# Changes to a minibinder against a Nematocida GRAM domain-containing protein

Target, a GRAM domain-containing protein from Nematocida: MLQETYRNFNTCLFTVAGTPLPLDDNEELLYIGYNIGYSITVGEGGLFSTYSHISSTGTLFITNCRLIYIPKTPTTNFCSFFCKTNGIINTTVKSNNKIRLEISLFGNVISKLDLKMRDNLSATLLEVLKLSQDYLNSIQ

Starting binder: EPKKLLLIVIGSDDEKEIEDIVENAKKEYKDENLQIIVIDDESNFDPADLAEFIREQLEEFLRNRFGGPFPGFPFGRPRRHPRFGLRIYNFPAQ

The two are predicted to dock like this:
């Protein structure tokens, strides 16, 4: 349910240098993207069943199991987001520098995440996500 | 010992910002073999060719780290790299 989705936000741990702490010894950082625009809408619409967060810039991390985002200017309601990369159920390349992800969050709640890059890196990001998904699926 | 390859793709045209990011990465990953790829306003690349290059680097890293092929990670020779106008830093572990 929507209450479970708060587990996807503001729960990541980071080093003093600002990189994610691994969940276990097998988690490896694959990609860091700077200056990433981020917009997420959680839920299917309806007055009390949706919420959203927007950040014009921030840092994206992709590991062999997670996608993680930190806004450059955190607020009390939003300082990090994460999902497992095998929770990404659909990817739309909107342009050379924009991708939309449909993500099943905790509680099986669907979200739509839009990412905007400064450079034409949509294809690169797609390949990194595929590698993470392939790794995560291979260890099941 | 497995070689850790960290690919950092920087979307900036501010040289001071780039220098700060590179220096912070060197400090954070001083015990790792580190590769940094910088994308700036002078960079020129075919997006598909860059994506293939990055995939090949990461596949090699994951193969070396975990041993053997994974689904979707076919055995194959790395292709010859296209020439890019990219800044690439390599910092050995200290």
């Amino acid at each position: 349910m929507l209450q479970e989705t708060y587990r996807n936000f503001n729960t990541c741990l980071f080093t003093v240098a600002g990189t994610p702490l691994p969940l276990d010894d097998n988690e490896e950082l694959l990609y860091i993207g700077y200056n990433i625009g981020y917009s997420i809408t959680v839920g299917e619409g309806g007055l009390f069943s949706t919420y959203s967060h927007i950040s014009s810039t921030g840092t994206l991390f992709i590991t062999n199991c997670r996608l993680i985002y930190i806004p450059k200017t955190p607020t009390t309601n939003f300082c990090s987001f994460f999902c497992k990369t095998n929770g990404i159920i659909n990817t739309t390349v909107k342009s050379n520098n924009k991708i939309r992800l449909e993500i099943s969050l905790f509680g099986n709640v669907i979200s739509k995440l839009d990412l905007k890059m400064r450079d034409n890196l949509s294809a690169t990001l797609l390949e990194v996500l595929k590698l993470s998904q392939d790794y995560l699926n291979s260890i099941q | 010992e497995p070689k850790k390859l960290l690919l950092i793709v920087i979307g900036s045209d501010d040289e001071k910002e780039i220098e700060d990011i590179v220096e912070n990465a060197k400090k954070e990953y001083k015990d790792e073999n580190l590769q940094i790829i910088v994308i700036d306003d002078e960079s020129n690349f075919d997006p598909a060719d860059l994506a293939e290059f990055i995939r090949e680097q990461l596949e090699e890293f994951l193969r070396n780290r975990f041993g053997g092929p994974f689904p979707g990670f076919p055995f194959g020779r790395p292709r010859r790299h296209p020439r890019f106008g990219l800044r690439i830093y390599n910092f050995p572990a200290q």

Every structure and every effect on binding described here is computed rather than measured.

1. Binder Arg65, in the second helix, forms a salt bridge with target Glu28 and hydrogen-bonds to the backbone of target Asp25. Is binding preserved, improved or reduced following R65V? Prediction: Greatly reduced, so the starting design remains the current lead. Valine hardly reaches target Glu28, and binder Phe66 loses its contacts too. The position probably needs arginine's length and charge.

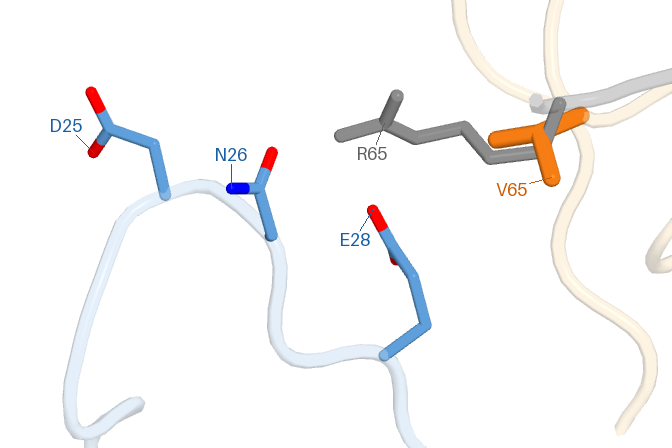
R65V beside target Asp25, Asn26 and Glu28, with the old side chain gray, the new one orange and target residues blue. In every panel, a dashed line is a polar contact in that particular model; the text goes by what most predictions agree on, which may be fewer bonds.

2. Binder Ile39, in the second strand, has no lasting target contact. Might I39N be expected to bind more poorly? Prediction: Yes, poorer binding is expected. Asparagine only grazes target Asp119 and Leu121. The contacts explain little, though isoleucine may support the strand better.

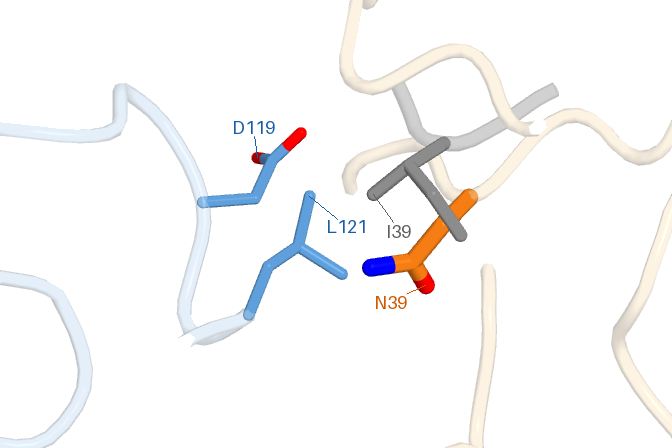
I39N with target Asp119 and Leu121.

3. Binder Leu50, in the second helix, brushes target Leu121 and Thr124. Does L50R outperform the current lead? Prediction: No, they perform alike, and the change is dropped. Arginine hydrogen-bonds to the backbone of target Asn120, perhaps gaining little over bonding to water.

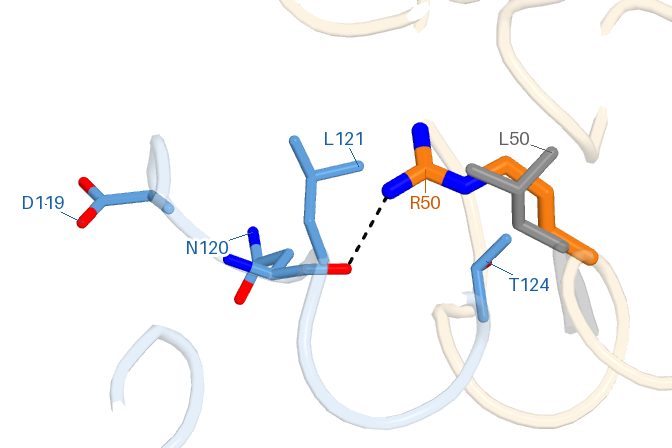
L50R with target Asp119, Asn120, Leu121 and Thr124.

4. Binder Phe61, in the second helix, rests against target Glu28 and Leu30. Does F61Y tend to improve or spoil binding? Prediction: It tends to improve it, and this candidate becomes the current lead. Tyrosine keeps the ring against target Leu30 and adds a hydrogen bond to target Glu28, the likely source of the gain.

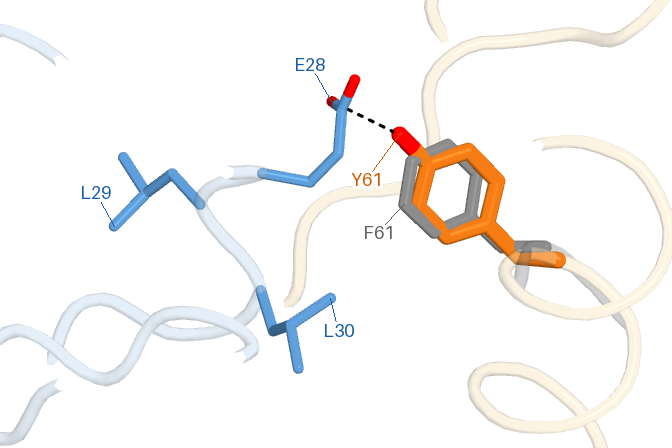
F61Y with target Glu28, Leu29 and Leu30.

5. Binder loop residue Ser43 makes a backbone hydrogen bond with target Arg118, while binder Arg65 pairs with target Glu28. What is the call on S43V/R65E: keep, cut or indifferent? Prediction: Cut; binding worsens sharply. Neither new residue holds a target contact. Repulsion between the two glutamates is plausible, although S43V may contribute.

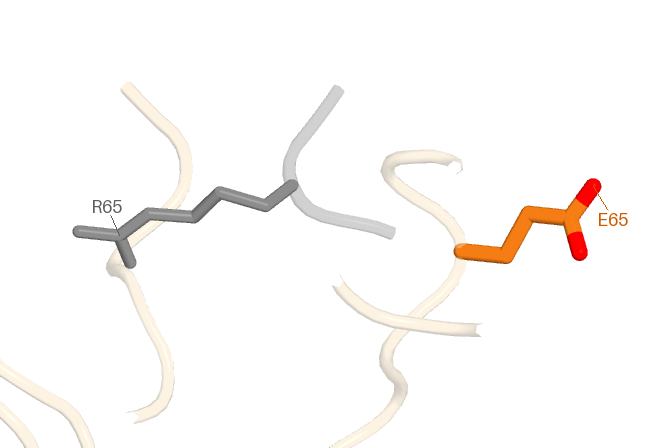
R65E, with the old binder laid onto the new pose and no target residue near enough to draw.

6. Binder Lys4, in the first strand, bonds to target Glu28 and the Leu29 backbone; binder Ile39 now lies against target Arg118 and Leu121. Is binding preserved, improved or reduced following K4W/I39E? Prediction: Reduced. Tryptophan loses both of lysine's bonds. The glutamate pairs with target Arg118 but sits near negatively charged target Asp119, which may offset that attraction.

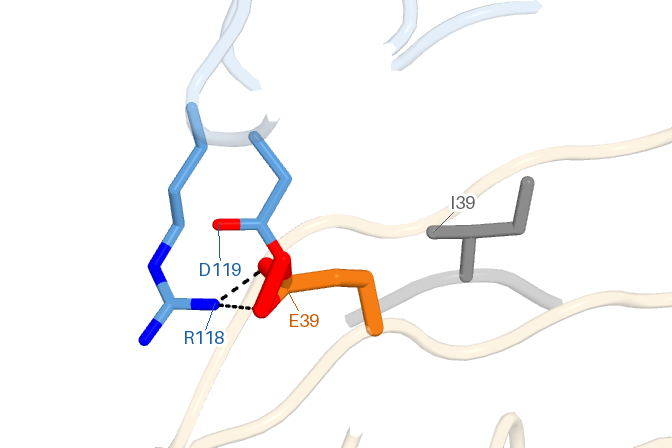
I39E with target Arg118 and Asp119, the old binder laid onto the new pose.

7. Binder Ile39 contacts target Arg118 and Leu121, and binder Pro47, in the second helix, meets target Asn120. Might I39W/P47L bind more poorly? Prediction: Yes, much poorer binding is expected. Tryptophan meets target Asp119 and Asn120, and leucine reaches target Asn96 as well as Asn120. Binder Asp40, Ser43 and Phe45 all release target Arg118, suggesting that the added bulk displaces them.

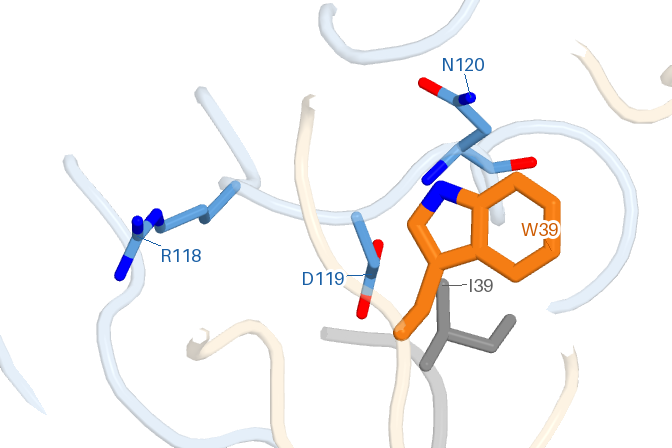
I39W with target Arg118, Asp119 and Asn120, the old binder laid onto the new pose.

8. Binder Leu7, in the first strand, pairs its backbone with target Leu30 and Ile32 and leans on target Tyr31. Binder loop residue Asp41 has a backbone hydrogen bond with target Arg118. Does L7G/D41E outperform the current lead? Prediction: No, it underperforms badly. Glycine only skims the target strand, and glutamate makes no lasting contact. Glycine's flexibility may loosen the pairing, though the two effects cannot be separated.

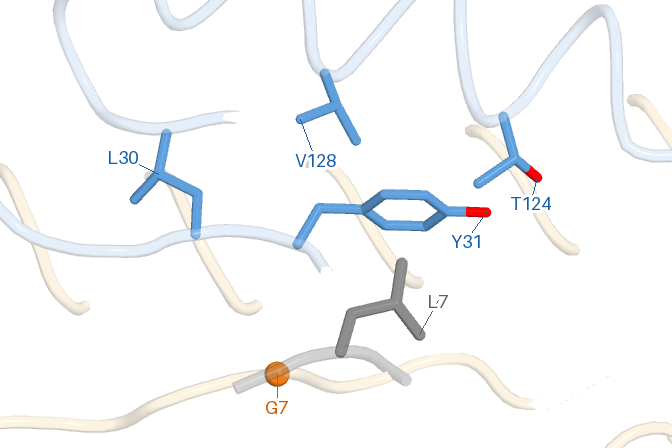
L7G with target Leu30, Tyr31, Thr124 and Val128.

9. Binder Asp41 bonds to target Arg118, and binder Ala51, in the second helix, nestles against target Ala123 and Thr124. Does D41S/A51E tend to improve or spoil binding? Prediction: It tends to spoil it. Serine merely brushes target Asp119, and neighboring bonds to target Arg118 vanish. Glutamate still touches target Ala123 but approaches target Glu127, so repulsion may add to the loss.

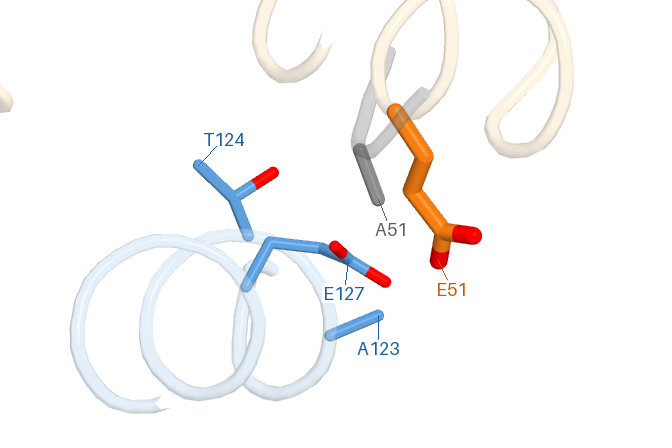
A51E with target Ala123, Thr124 and Glu127.

10. Binder Ser43 bonds to target Arg118, and binder Leu58, in the second helix, sits against target Leu30 and Val128. Keep, cut or indifferent for S43Y/L58V? Prediction: Cut; binding worsens greatly. Tyrosine finds no steady partner, while valine touches target Leu30 and Leu131 but loses Val128. A disturbed loop or a poorly filled hydrophobic patch could be responsible.

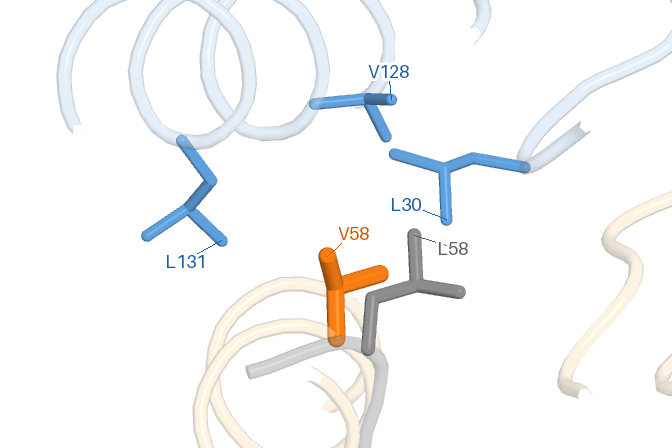
L58V with target Leu30, Val128 and Leu131.

11. The binder's own Glu28, in the first helix, hydrogen-bonds to target Thr15 and Thr19 and touches target Ala17. Binder Ile54, in the second helix, rests on target Thr124. Is binding preserved, improved or reduced following E28K/I54H? Prediction: Greatly reduced. The binder cannot be placed reliably, so contacts cannot show whether the charge reversal or the more polar histidine matters more.

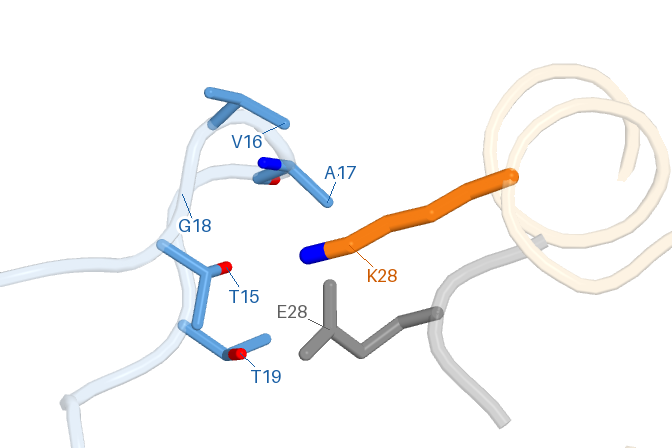
E28K laid onto the earlier design's pose, with target Thr15 through Thr19.

12. Binder Leu6, in the first strand, touches target Leu29, Leu30 and Ile32; binder Ile21, in the first helix, touches target Tyr34. Might L6V/I21A bind more poorly? Prediction: No; binding should be similar, and the current lead stays. Valine retains target Ile32 and alanine retains target Tyr34. A new hydrogen bond from binder Glu17 to target Asn35 may compensate for lost packing.

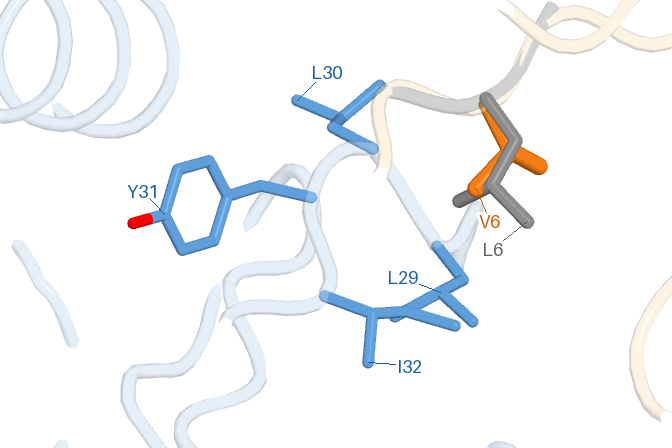
L6V with target Leu29, Leu30, Tyr31 and Ile32.

13. Binder loop residue Phe45 lies against target Arg118, Asn120 and Leu121. Does F45Y outperform the current lead? Prediction: No, it underperforms. Tyrosine only grazes target Leu121, and binder Ile39, Asp40 and Ser43 lose target Arg118. The extra hydroxyl probably fits poorly here and shifts the loop.

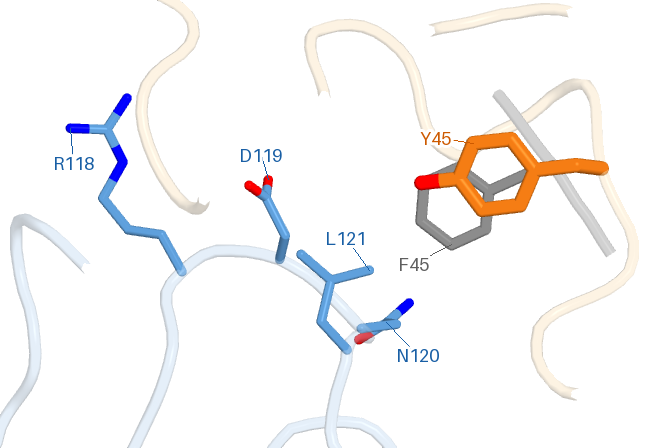
F45Y with target Arg118, Asp119, Asn120 and Leu121.

14. In the first strand, binder Leu5 lightly touches target Leu29, and binder Ile10 just reaches target Tyr34. Does L5K/I10A tend to improve or spoil binding? Prediction: It tends to improve it, and both changes join F61Y in the current lead. Lysine takes over binder Lys4's bonds to target Glu28 and the Leu29 backbone. Alanine meets target Tyr31 and pairs its backbone with target Ile32 and Tyr34. The strand appears to slide by one residue into a better fit, though neither change can be credited alone.

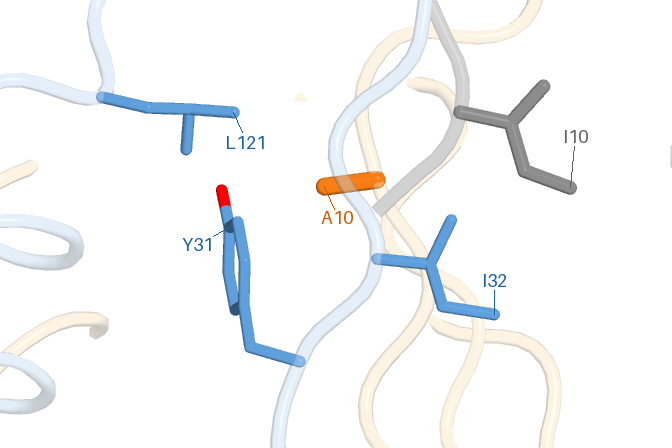
I10A with target Tyr31, Ile32 and Leu121, the old binder laid onto the new pose.

15. Binder Ile8 now pairs its backbone with target Leu30 and Ile32 and contacts target Tyr31, while binder Pro47 brushes target Asn120, Ala123 and Thr124. Keep, cut or indifferent for I8W/P47H? Prediction: Cut; binding worsens. Tryptophan preserves the strand contacts and histidine meets target Asn120, but binder Lys5 loses its salt bridge and binder Ala51 leaves target Ala123. The larger rings may strain the surrounding fit.

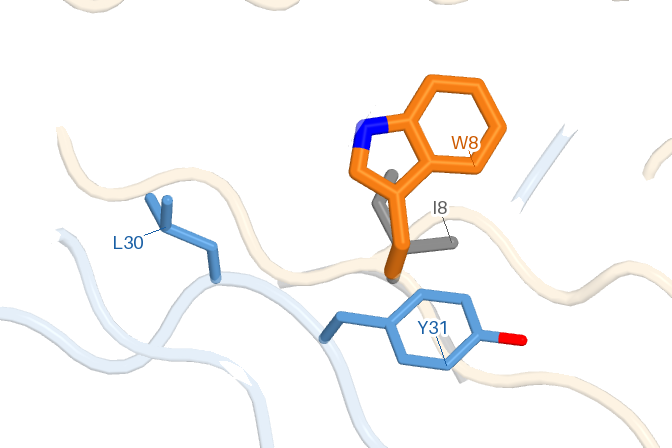
I8W with target Leu30 and Tyr31.

16. Binder Glu17, in the first helix, contacts target Tyr34, and binder Ile54 contacts target Thr124. Is binding preserved, improved or reduced following E17R/I54R? Prediction: Greatly reduced. Binder Arg17 keeps its partner, but binder Arg54 has none, and the binder shifts on the target. Position 54 may need a nonpolar side chain, consistent with candidate 11, though neither candidate isolates it.

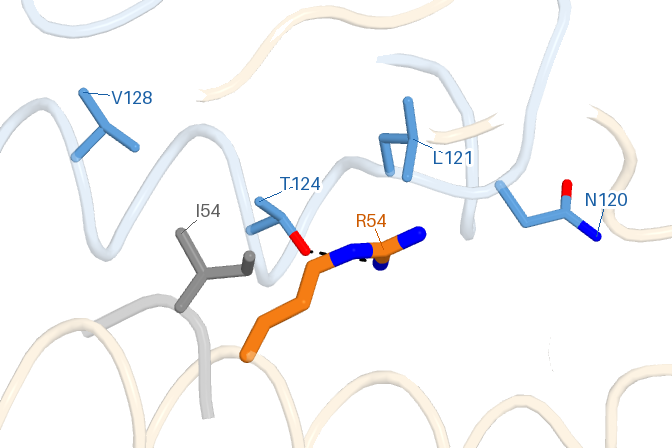
I54R with target Asn120, Leu121, Thr124 and Val128.

17. Binder Ala10 touches target Tyr31 and pairs with target Ile32 and Tyr34. Might A10V bind more poorly? Prediction: No; binding should be similar, so alanine stays. Valine keeps these contacts and adds target Leu121, while binder Ser12 loses its bond to target Arg118. The gain and loss may cancel.

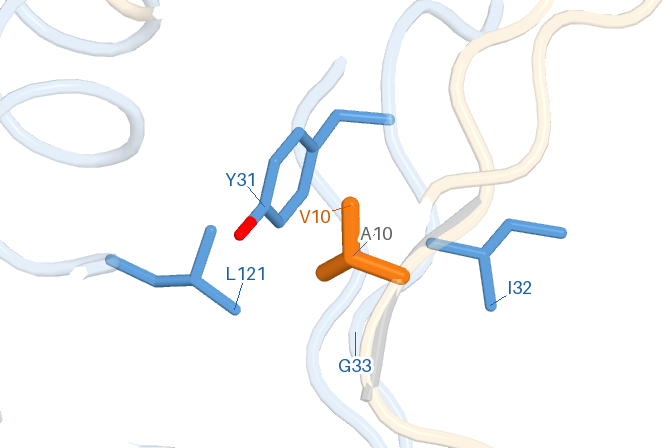
A10V with target Tyr31, Ile32, Gly33 and Leu121.

18. Binder Pro47 skims target Asn120, Ala123 and Thr124, and binder loop residue Phe70 has no lasting target contact. Does P47D/F70Y outperform the current lead? Prediction: No, they perform alike, and neither change is kept. Aspartate touches target Asn96 and Asn120 and bonds to the backbone of target Ala123; tyrosine stays unengaged. Target Arg118 trades binder Gly11 and Ser12 for binder Asp40, Ser43 and Phe45, and binder Lys5 loses its salt bridge, apparently an even exchange overall.

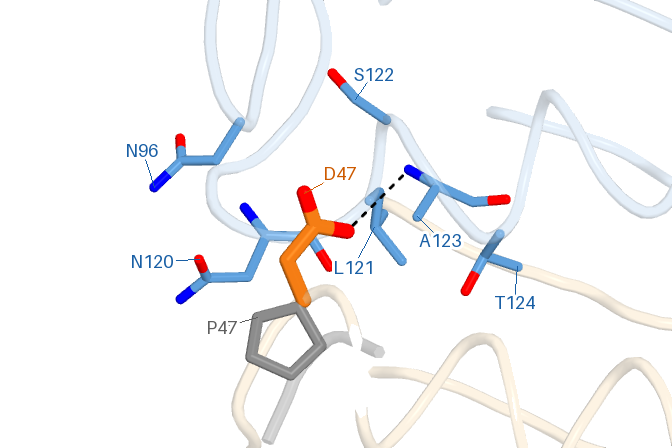
P47D with target Asn96 and Asn120 through Thr124.

The best design overall carries L5K/I10A/F61Y and is predicted to bind far better than the start, with a confidently modelled interface: EPKKKLLIVAGSDDEKEIEDIVENAKKEYKDENLQIIVIDDESNFDPADLAEFIREQLEEYLRNRFGGPFPGFPFGRPRRHPRFGLRIYNFPAQ

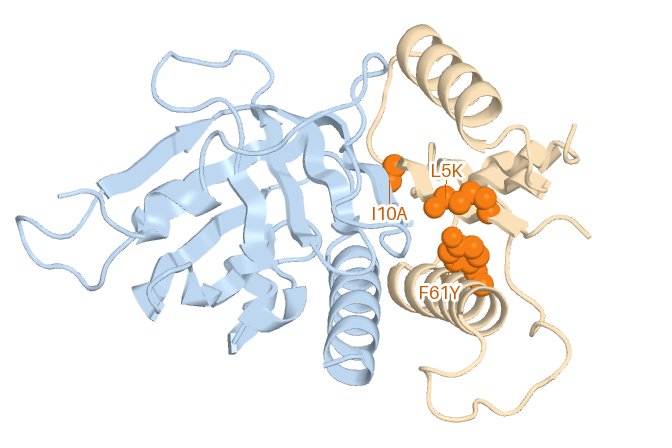
The final complex, with the target pale blue, the binder pale orange and side chains that differ from the start as orange spheres.

The predictions favor a binder strand paired with target Leu30 through Tyr34. Binder Ile8 and Ala10 supply the backbone bonds, with valine serving equally at position 10. Along the second helix, they favor small Ala51 and nonpolar Ile54, Leu58 and Leu62 against the surface formed by target Leu30, Ala123, Thr124, Val128 and Leu131. The target's acidic residues are best met by positive charges and hydrogen-bond donors: binder Lys5, Tyr61 and Arg65 around target Glu28, and binder Arg55 at target Glu127.

The clearest predicted losses to avoid, because each comes from a single change, are R65V, I39N and F45Y. Paired changes argue more tentatively against glycine or tryptophan in the pairing strand, polar side chains at binder position 54, a shorter one at 58, and acidic residues facing target Glu28, Asp119 or Glu127.